# Mutating a 75-residue minibinder against EsaM

Target, EsaM: MDLQWQRQTELWLRLMGASPQPSANSLTLNRGRDRVFLEQDQGRARLTLARSLPVPQRQPTLLRLLQLLQPEAGGGIPLRTWLAGDALWISAAAPPDSGAEQWTELARRQRRLLDRVMENPNENGQ

Starting binder: MKKYNVILQFFKGNPKSPPEIKIIEIKNAKDKEEAIKKGRKVAREEIKKYDYSEATLLLKDENGKILRIETIKKQ

A model of the two together, with the target as the first chain:
Amino acid sequence: MDLQWQRQTELWLRLMGASPQPSANSLTLNRGRDRVFLEQDQGRARLTLARSLPVPQRQPTLLRLLQLLQPEAGGGIPLRTWLAGDALWISAAAPPDSGAEQWTELARRQRRLLDRVMENPNENGQ
Amino acid sequence: MKKYNVILQFFKGNPKSPPEIKIIEIKNAKDKEEAIKKGRKVAREEIKKYDYSEATLLLKDENGKILRIETIKKQ
Repeated sequence: MDLQWQRQTELWLRLMGASPQPSANSLTLNRGRDRVFLEQDQGRARLTLARSLPVPQRQPTLLRLLQLLQPEAGGGIPLRTWLAGDALWISAAAPPDSGAEQWTELARRQRRLLDRVMENPNENGQ
Repeated sequence: MKKYNVILQFFKGNPKSPPEIKIIEIKNAKDKEEAIKKGRKVAREEIKKYDYSEATLLLKDENGKILRIETIKKQ
């Protein structure tokens, strides 16, 4: 266990408002229908959001999210999205040499993006 | 004939791992159903070859509009 990783994950848990838990290479926070994952991936942190969705919402939400993630909109951190199980998943690697504050902002950005596409189902023409 | 792009996302059983991606340009399809059939064939071959658990097929027209999303299970 990397001591720098342990220190940053402890701070991340506090910034996310979570109860303390033992540091690990993979941490999970449960927020209702949302699960938030922090993982060490090839020397970088990876932030992942999984939101459980009712069956009728799964494919339409993925479609809208993929349309918003087109190349002209991707000036920042690349996001990947997919359906697996009962959930829609959004994941991104955090910037190199980032810490808990950047990880927190990335997690919040993922949630805001998903909230946005779910609040505006007719945004493409209406 | 119409052009389509098929985006395949391949999964290895861990939902937290981002899928592997393959993009296929279908240059000569009669319609979207023919393009999907070609995409399914590639997906099943890749699932068998690399032992993926499943794939998601996304069909795009030449303007980038997503026309279909389909799950392809390992058999």

Every structure and binding effect described here was computed rather than measured.

## 1. Pro15Met

The first mutation replaced Pro15, in a binder loop. Its contacts were unknown, as the starting design could not be placed reliably on EsaM. Carrying Pro15Met, the binder was predicted to interact far more strongly, and it became the parent sequence.

Met15 lay against target Ala84, Gly85 and Trp89, and its backbone hydrogen-bonded to target Trp82. A longer hydrophobic side chain and a freer backbone probably helped seat the loop.

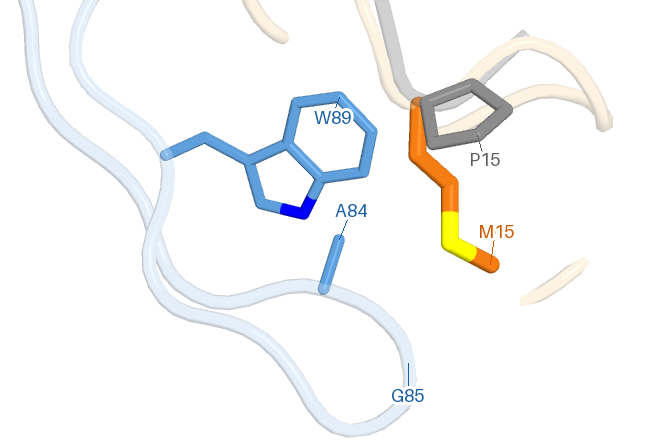
Pro15Met, with the old side chain in gray, the new one in orange, and target Ala84, Gly85 and Trp89 in blue. Throughout, dashed lines are the polar contacts of just the one model drawn; the text follows the consensus of the predictions, so the two can differ.

## 2. Phe11Ile

Phe11, on the binder's first strand, touched target Trp82, Leu83 and Ala84. The predicted outcome for Phe11Ile, compared with the parent sequence, was a large gain, and the mutation was kept.

Ile11 still met target Trp82 and Ala84. Binder Gln9 gained a hydrogen bond to the backbone of target Thr81, and binder Pro18 reached target Phe37. Met15 switched its backbone bond from target Trp82 to Arg35 and left Gly85 and Trp89. Isoleucine, being smaller and well suited to strands, may have allowed a closer fit.

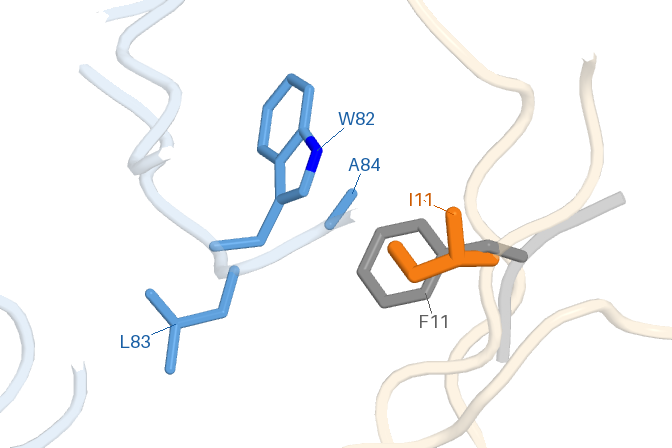
Phe11Ile beside target Trp82, Leu83 and Ala84.

## 3. Ile69Trp

Ile69, on the binder's fourth strand, rested against Gln59, Leu62 and Leu63 of a target helix. Of the parent sequence and the Ile69Trp variant, the better predicted binder was the parent, by far.

The variant had no reliable binding mode, suggesting that the indole was too bulky for this spot.

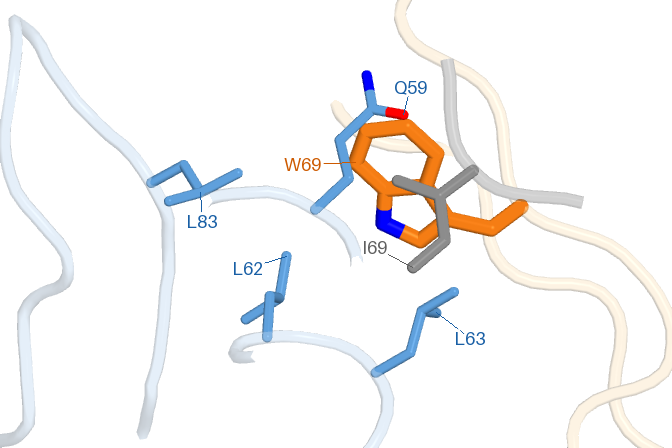
Ile69Trp with target Gln59, Leu62, Leu63 and Leu83.

## 4. Leu58Arg

Leu58, on the binder's third strand, contacted Leu66 on that same target helix. With Leu58Arg, the modelled interaction was far weaker than that of the parent sequence.

No dependable complex emerged. Forcing a charge into a leucine-to-leucine contact was probably costly.

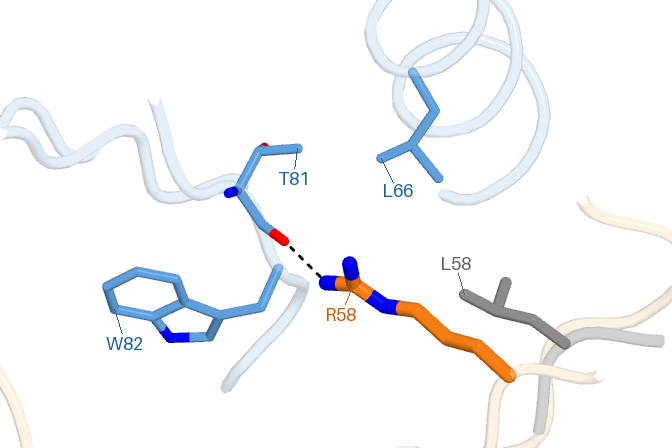
Leu58Arg with target Leu66, Thr81 and Trp82.

## 5. Lys16Arg

Binder loop residue Lys16 only grazed target Arg35 and Phe37. Against the parent sequence, the computed result for Lys16Arg was a gain, and it was carried forward.

Arg16 formed a salt bridge with target Glu39 and lay against Phe37 and Trp89. Its flat guanidinium likely suited an acid flanked by aromatic rings. Binder Met15 traded its bond to target Arg35 for the earlier one to Trp82 and regained Trp89, while binder Pro18 moved from target Phe37 and Glu39 onto Trp82.

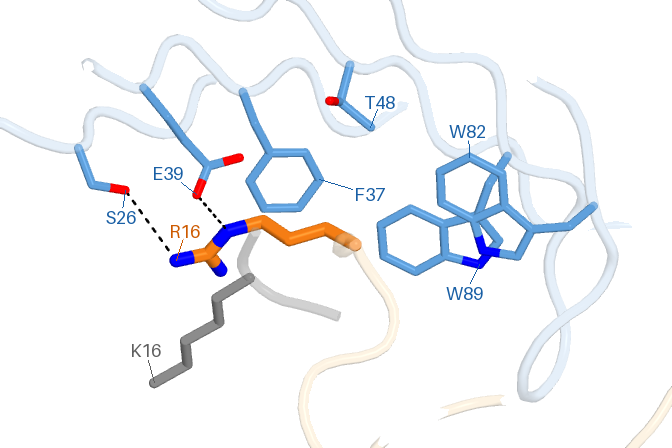
Lys16Arg, with the old binder overlaid on the new pose, near target Phe37, Glu39, Trp82 and Trp89.

## 6. Glu20Asp

Glu20, on the binder's second strand, had no lasting contact with EsaM. Between the parent sequence and Glu20Asp, neither was clearly the better predicted binder, so the parent stayed.

Asp20 found no steady partner either, which probably explains why shortening the acid mattered little.

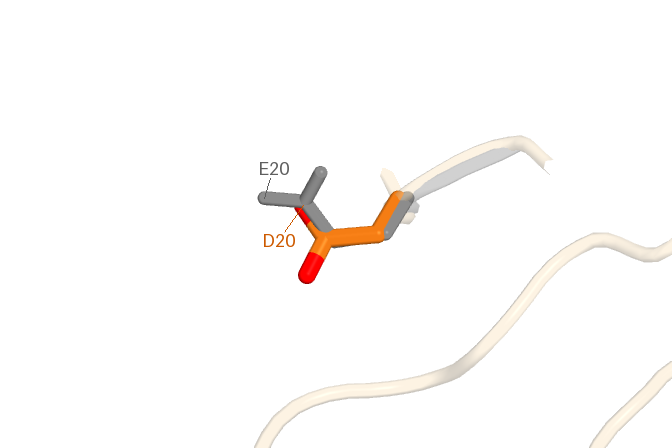
Glu20Asp, with no target residue near enough to draw.

## 7. Lys37Glu

Lys37, in the binder's helix, did not consistently touch the target. Carrying Lys37Glu, the binder roughly matched the parent sequence in predicted strength, and the mutation was not kept.

Glu37 also stayed out of the interface, where a charge reversal was apparently tolerable.

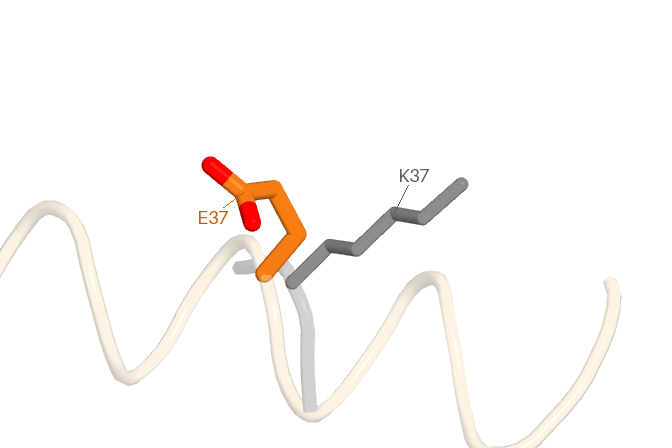
Lys37Glu, with no target residue in drawing range.

## 8. Met15Val

Binder Met15 now touched target Ala84 and Trp89, with its backbone bonded to Trp82. The modelled outcome for Met15Val, relative to the parent sequence, was a loss.

Val15 kept the same partners, so the contacts alone did not explain this. A short, branched side chain may have filled the space less well.

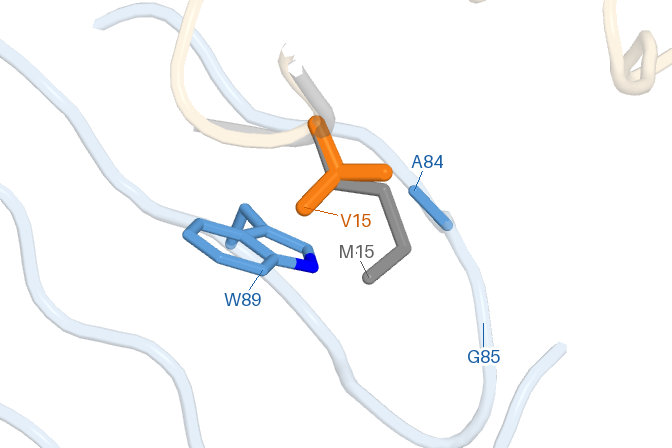
Met15Val beside target Ala84, Gly85 and Trp89.

## 9. Pro19Val

Pro19, in the binder loop, leaned on target Trp82 and accepted a backbone hydrogen bond from Arg80. Of the parent sequence and Pro19Val, the parent was expected to bind far better.

Val19 held no persistent target contact. The proline ring had probably fixed the backbone in a shape that presented its carbonyl to target Arg80.

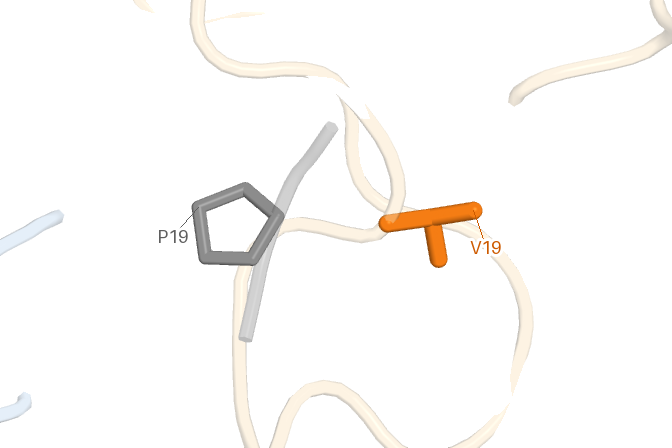
Pro19Val, with the old binder overlaid on the new pose and no target residue near enough to draw.

## 10. Met15Phe

This variant again replaced binder Met15, the neighbor of target Trp82, Ala84 and Trp89. With Met15Phe, the computed interaction was weaker than that of the parent sequence.

Phe15 touched target Ala84 and Gly85 but not Trp89, and its backbone bonded to Arg35 instead of Trp82. Together with the valine result, this suggested that methionine's reach and flexibility counted as well as its hydrophobicity.

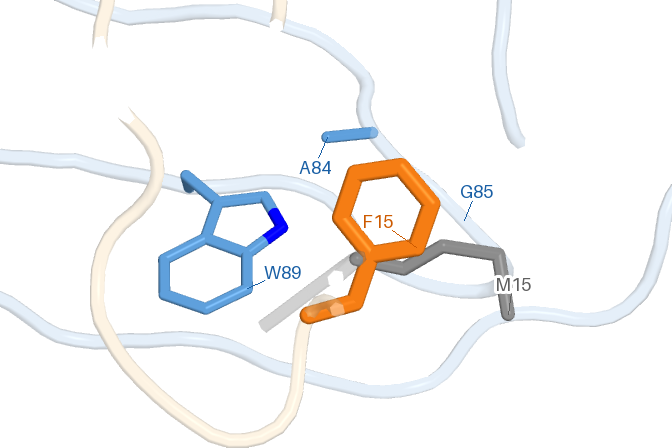
Met15Phe, with the old binder overlaid on the new pose, beside target Ala84, Gly85 and Trp89.

## 11. Arg16Tyr

Binder Arg16 paired with target Glu39 and contacted Phe37 and Trp89. With the parent sequence as the reference, the predicted outcome for Arg16Tyr was a large loss.

The binder shifted, and Tyr16 merely brushed target Arg35 and Phe37. Binder Met15 left target Trp82 and Trp89 for Arg35, and binder Pro18 slid from target Trp82 back to Phe37 and Glu39. Since neither tyrosine nor lysine engaged this site well, it probably needed both arginine's charge and its shape.

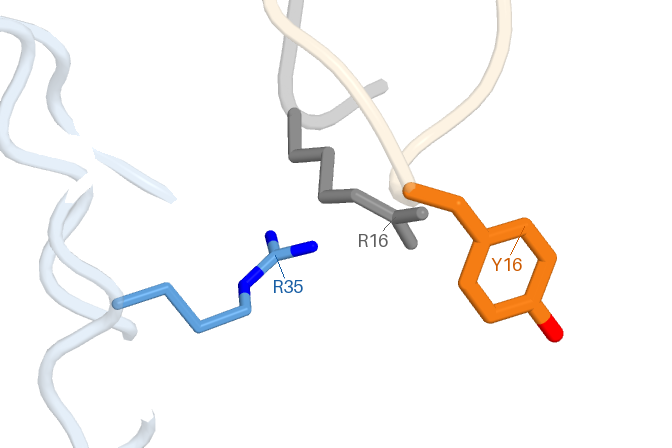
Arg16Tyr, with the old binder overlaid on the new pose, near target Arg35.

## 12. Pro18Val

Binder loop residue Pro18 sat against target Trp82. Of the parent sequence and Pro18Val, neither stood out as the better modelled binder, and proline was retained.

Val18 touched target Arg80 as well as Trp82. One compact nonpolar residue could apparently stand in for another.

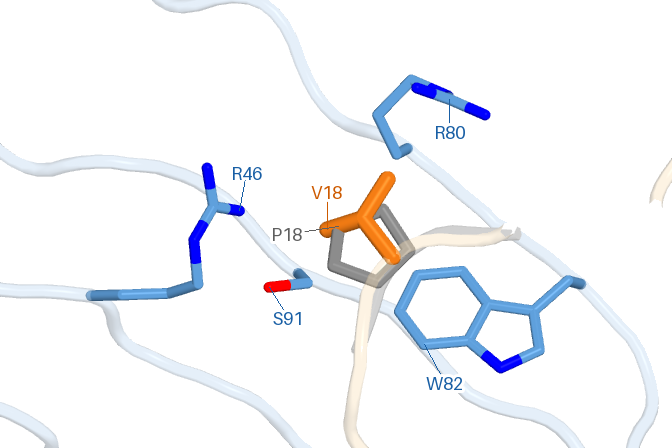
Pro18Val with target Arg46, Arg80, Trp82 and Ser91.

## 13. Pro18Trp

The same proline, still against target Trp82, was next changed to tryptophan. Carrying Pro18Trp, the binder was predicted to interact more weakly than the parent sequence.

Trp18 reached target Arg46, Arg80, Trp82 and Ala92 and hydrogen-bonded to Ser91, but binder Pro19 lost its backbone bond to target Arg80. The big ring may have displaced the loop enough to outweigh its added contacts.

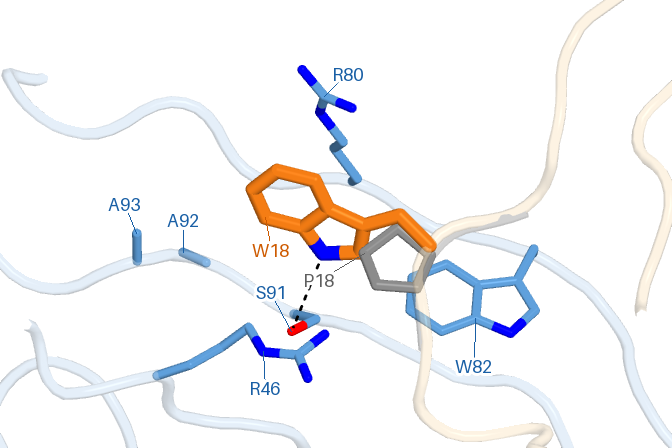
Pro18Trp among target Arg46, Arg80, Trp82, Ser91 and Ala92.

## 14. Leu58Gly

This mutation removed the binder side chain that met target Leu66. The computed outcome for Leu58Gly, set against the parent sequence, was a loss.

Gly58 made no stable target contact, although binder Ile21 picked up target Arg80 and the backbone of binder Ile66 bonded to target Gln67. As with arginine here, losing the nonpolar contact probably hurt, and glycine may also have loosened the strand.

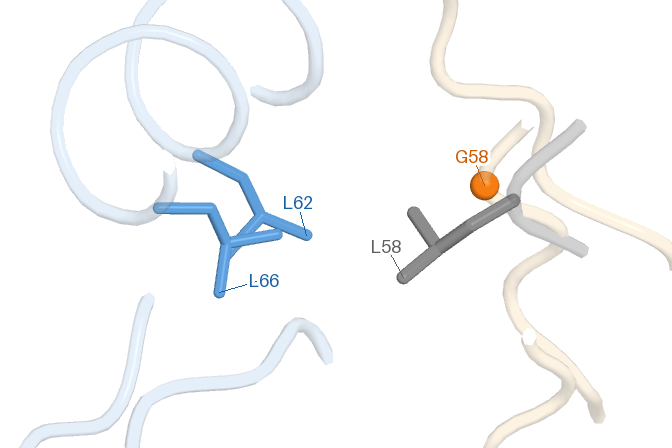
Leu58Gly near target Leu62 and Leu66.

## 15. Pro19Tyr

Here tyrosine replaced binder Pro19, the partner of target Arg80 and Trp82. Between Pro19Tyr and the parent sequence, the parent was the better predicted binder by a wide margin.

The variant could not be positioned with confidence. Like valine, tyrosine lacks the backbone constraint that seemed to shape this loop.

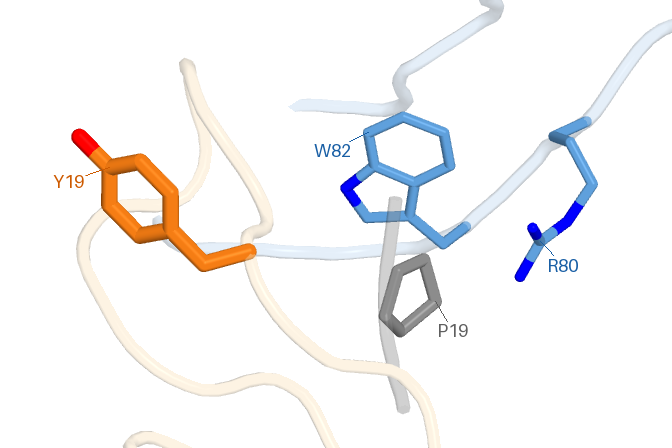
Pro19Tyr, with the variant overlaid on the earlier design's pose, beside target Arg80 and Trp82.

## 16. Lys73Asn

Lys73, on the binder's fourth strand, made only glancing contact with target Gly85. With Lys73Asn, the modelled interaction was weaker than that of the parent sequence.

Asn73 had no regular target partner, and the binder shifted. Its Met15 exchanged target Trp82 and Trp89 for Arg35, its Arg16 lost target Phe37, and its Pro18 gained target Phe37 and Glu39. The local contacts did not explain why so peripheral a change disturbed the loop.

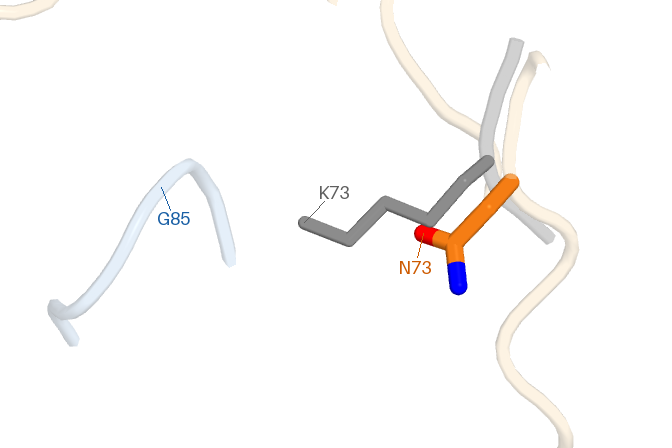
Lys73Asn near target Gly85.

## What EsaM wants from a binder

The best design was Phe11Ile/Pro15Met/Lys16Arg, which had a confidently modelled interface and was predicted to bind far better than the start.

Final binder: MKKYNVILQFIKGNMRSPPEIKIIEIKNAKDKEEAIKKGRKVAREEIKKYDYSEATLLLKDENGKILRIETIKKQ

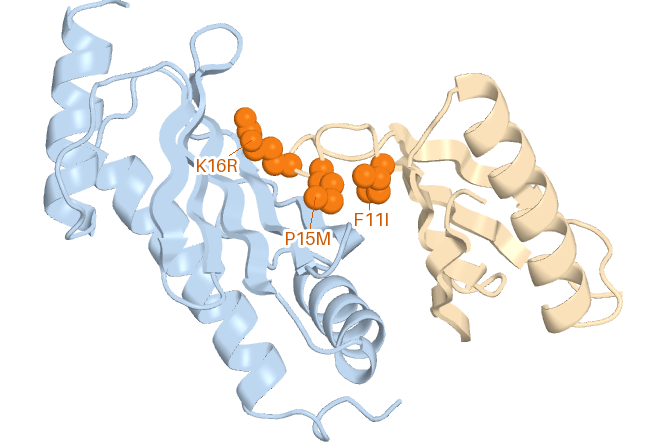
The final complex, with the target in pale blue, the binder in pale orange and the side chains that differ from the start as orange spheres.

The predictions favored a binder loop fitted to the target strands around Trp82. On the binder, that meant flexible methionine at 15 against target Ala84 and Trp89, arginine at 16 for target Glu39 and its aromatic neighbors, compact proline or valine at 18, and proline at 19 bonded to target Arg80. On the strand leading into the loop, isoleucine was preferred to phenylalanine at 11.

They also favored aliphatic side chains facing the target helix, where binder Leu58, Ile66 and Ile69 covered target Leu62, Leu63 and Leu66. Binder Thr71 hydrogen-bonded to target Gln59, and binder Glu54 to the backbone of target Gly85, though positions 54, 66 and 71 were never varied.

The predictions argued against aromatic replacements at binder positions 15, 16, 18 and 69, against giving up Pro19, against charging or removing the Leu58 side chain, and against asparagine at 73. The mutations at 20 and 37, off the interface, made little computed difference.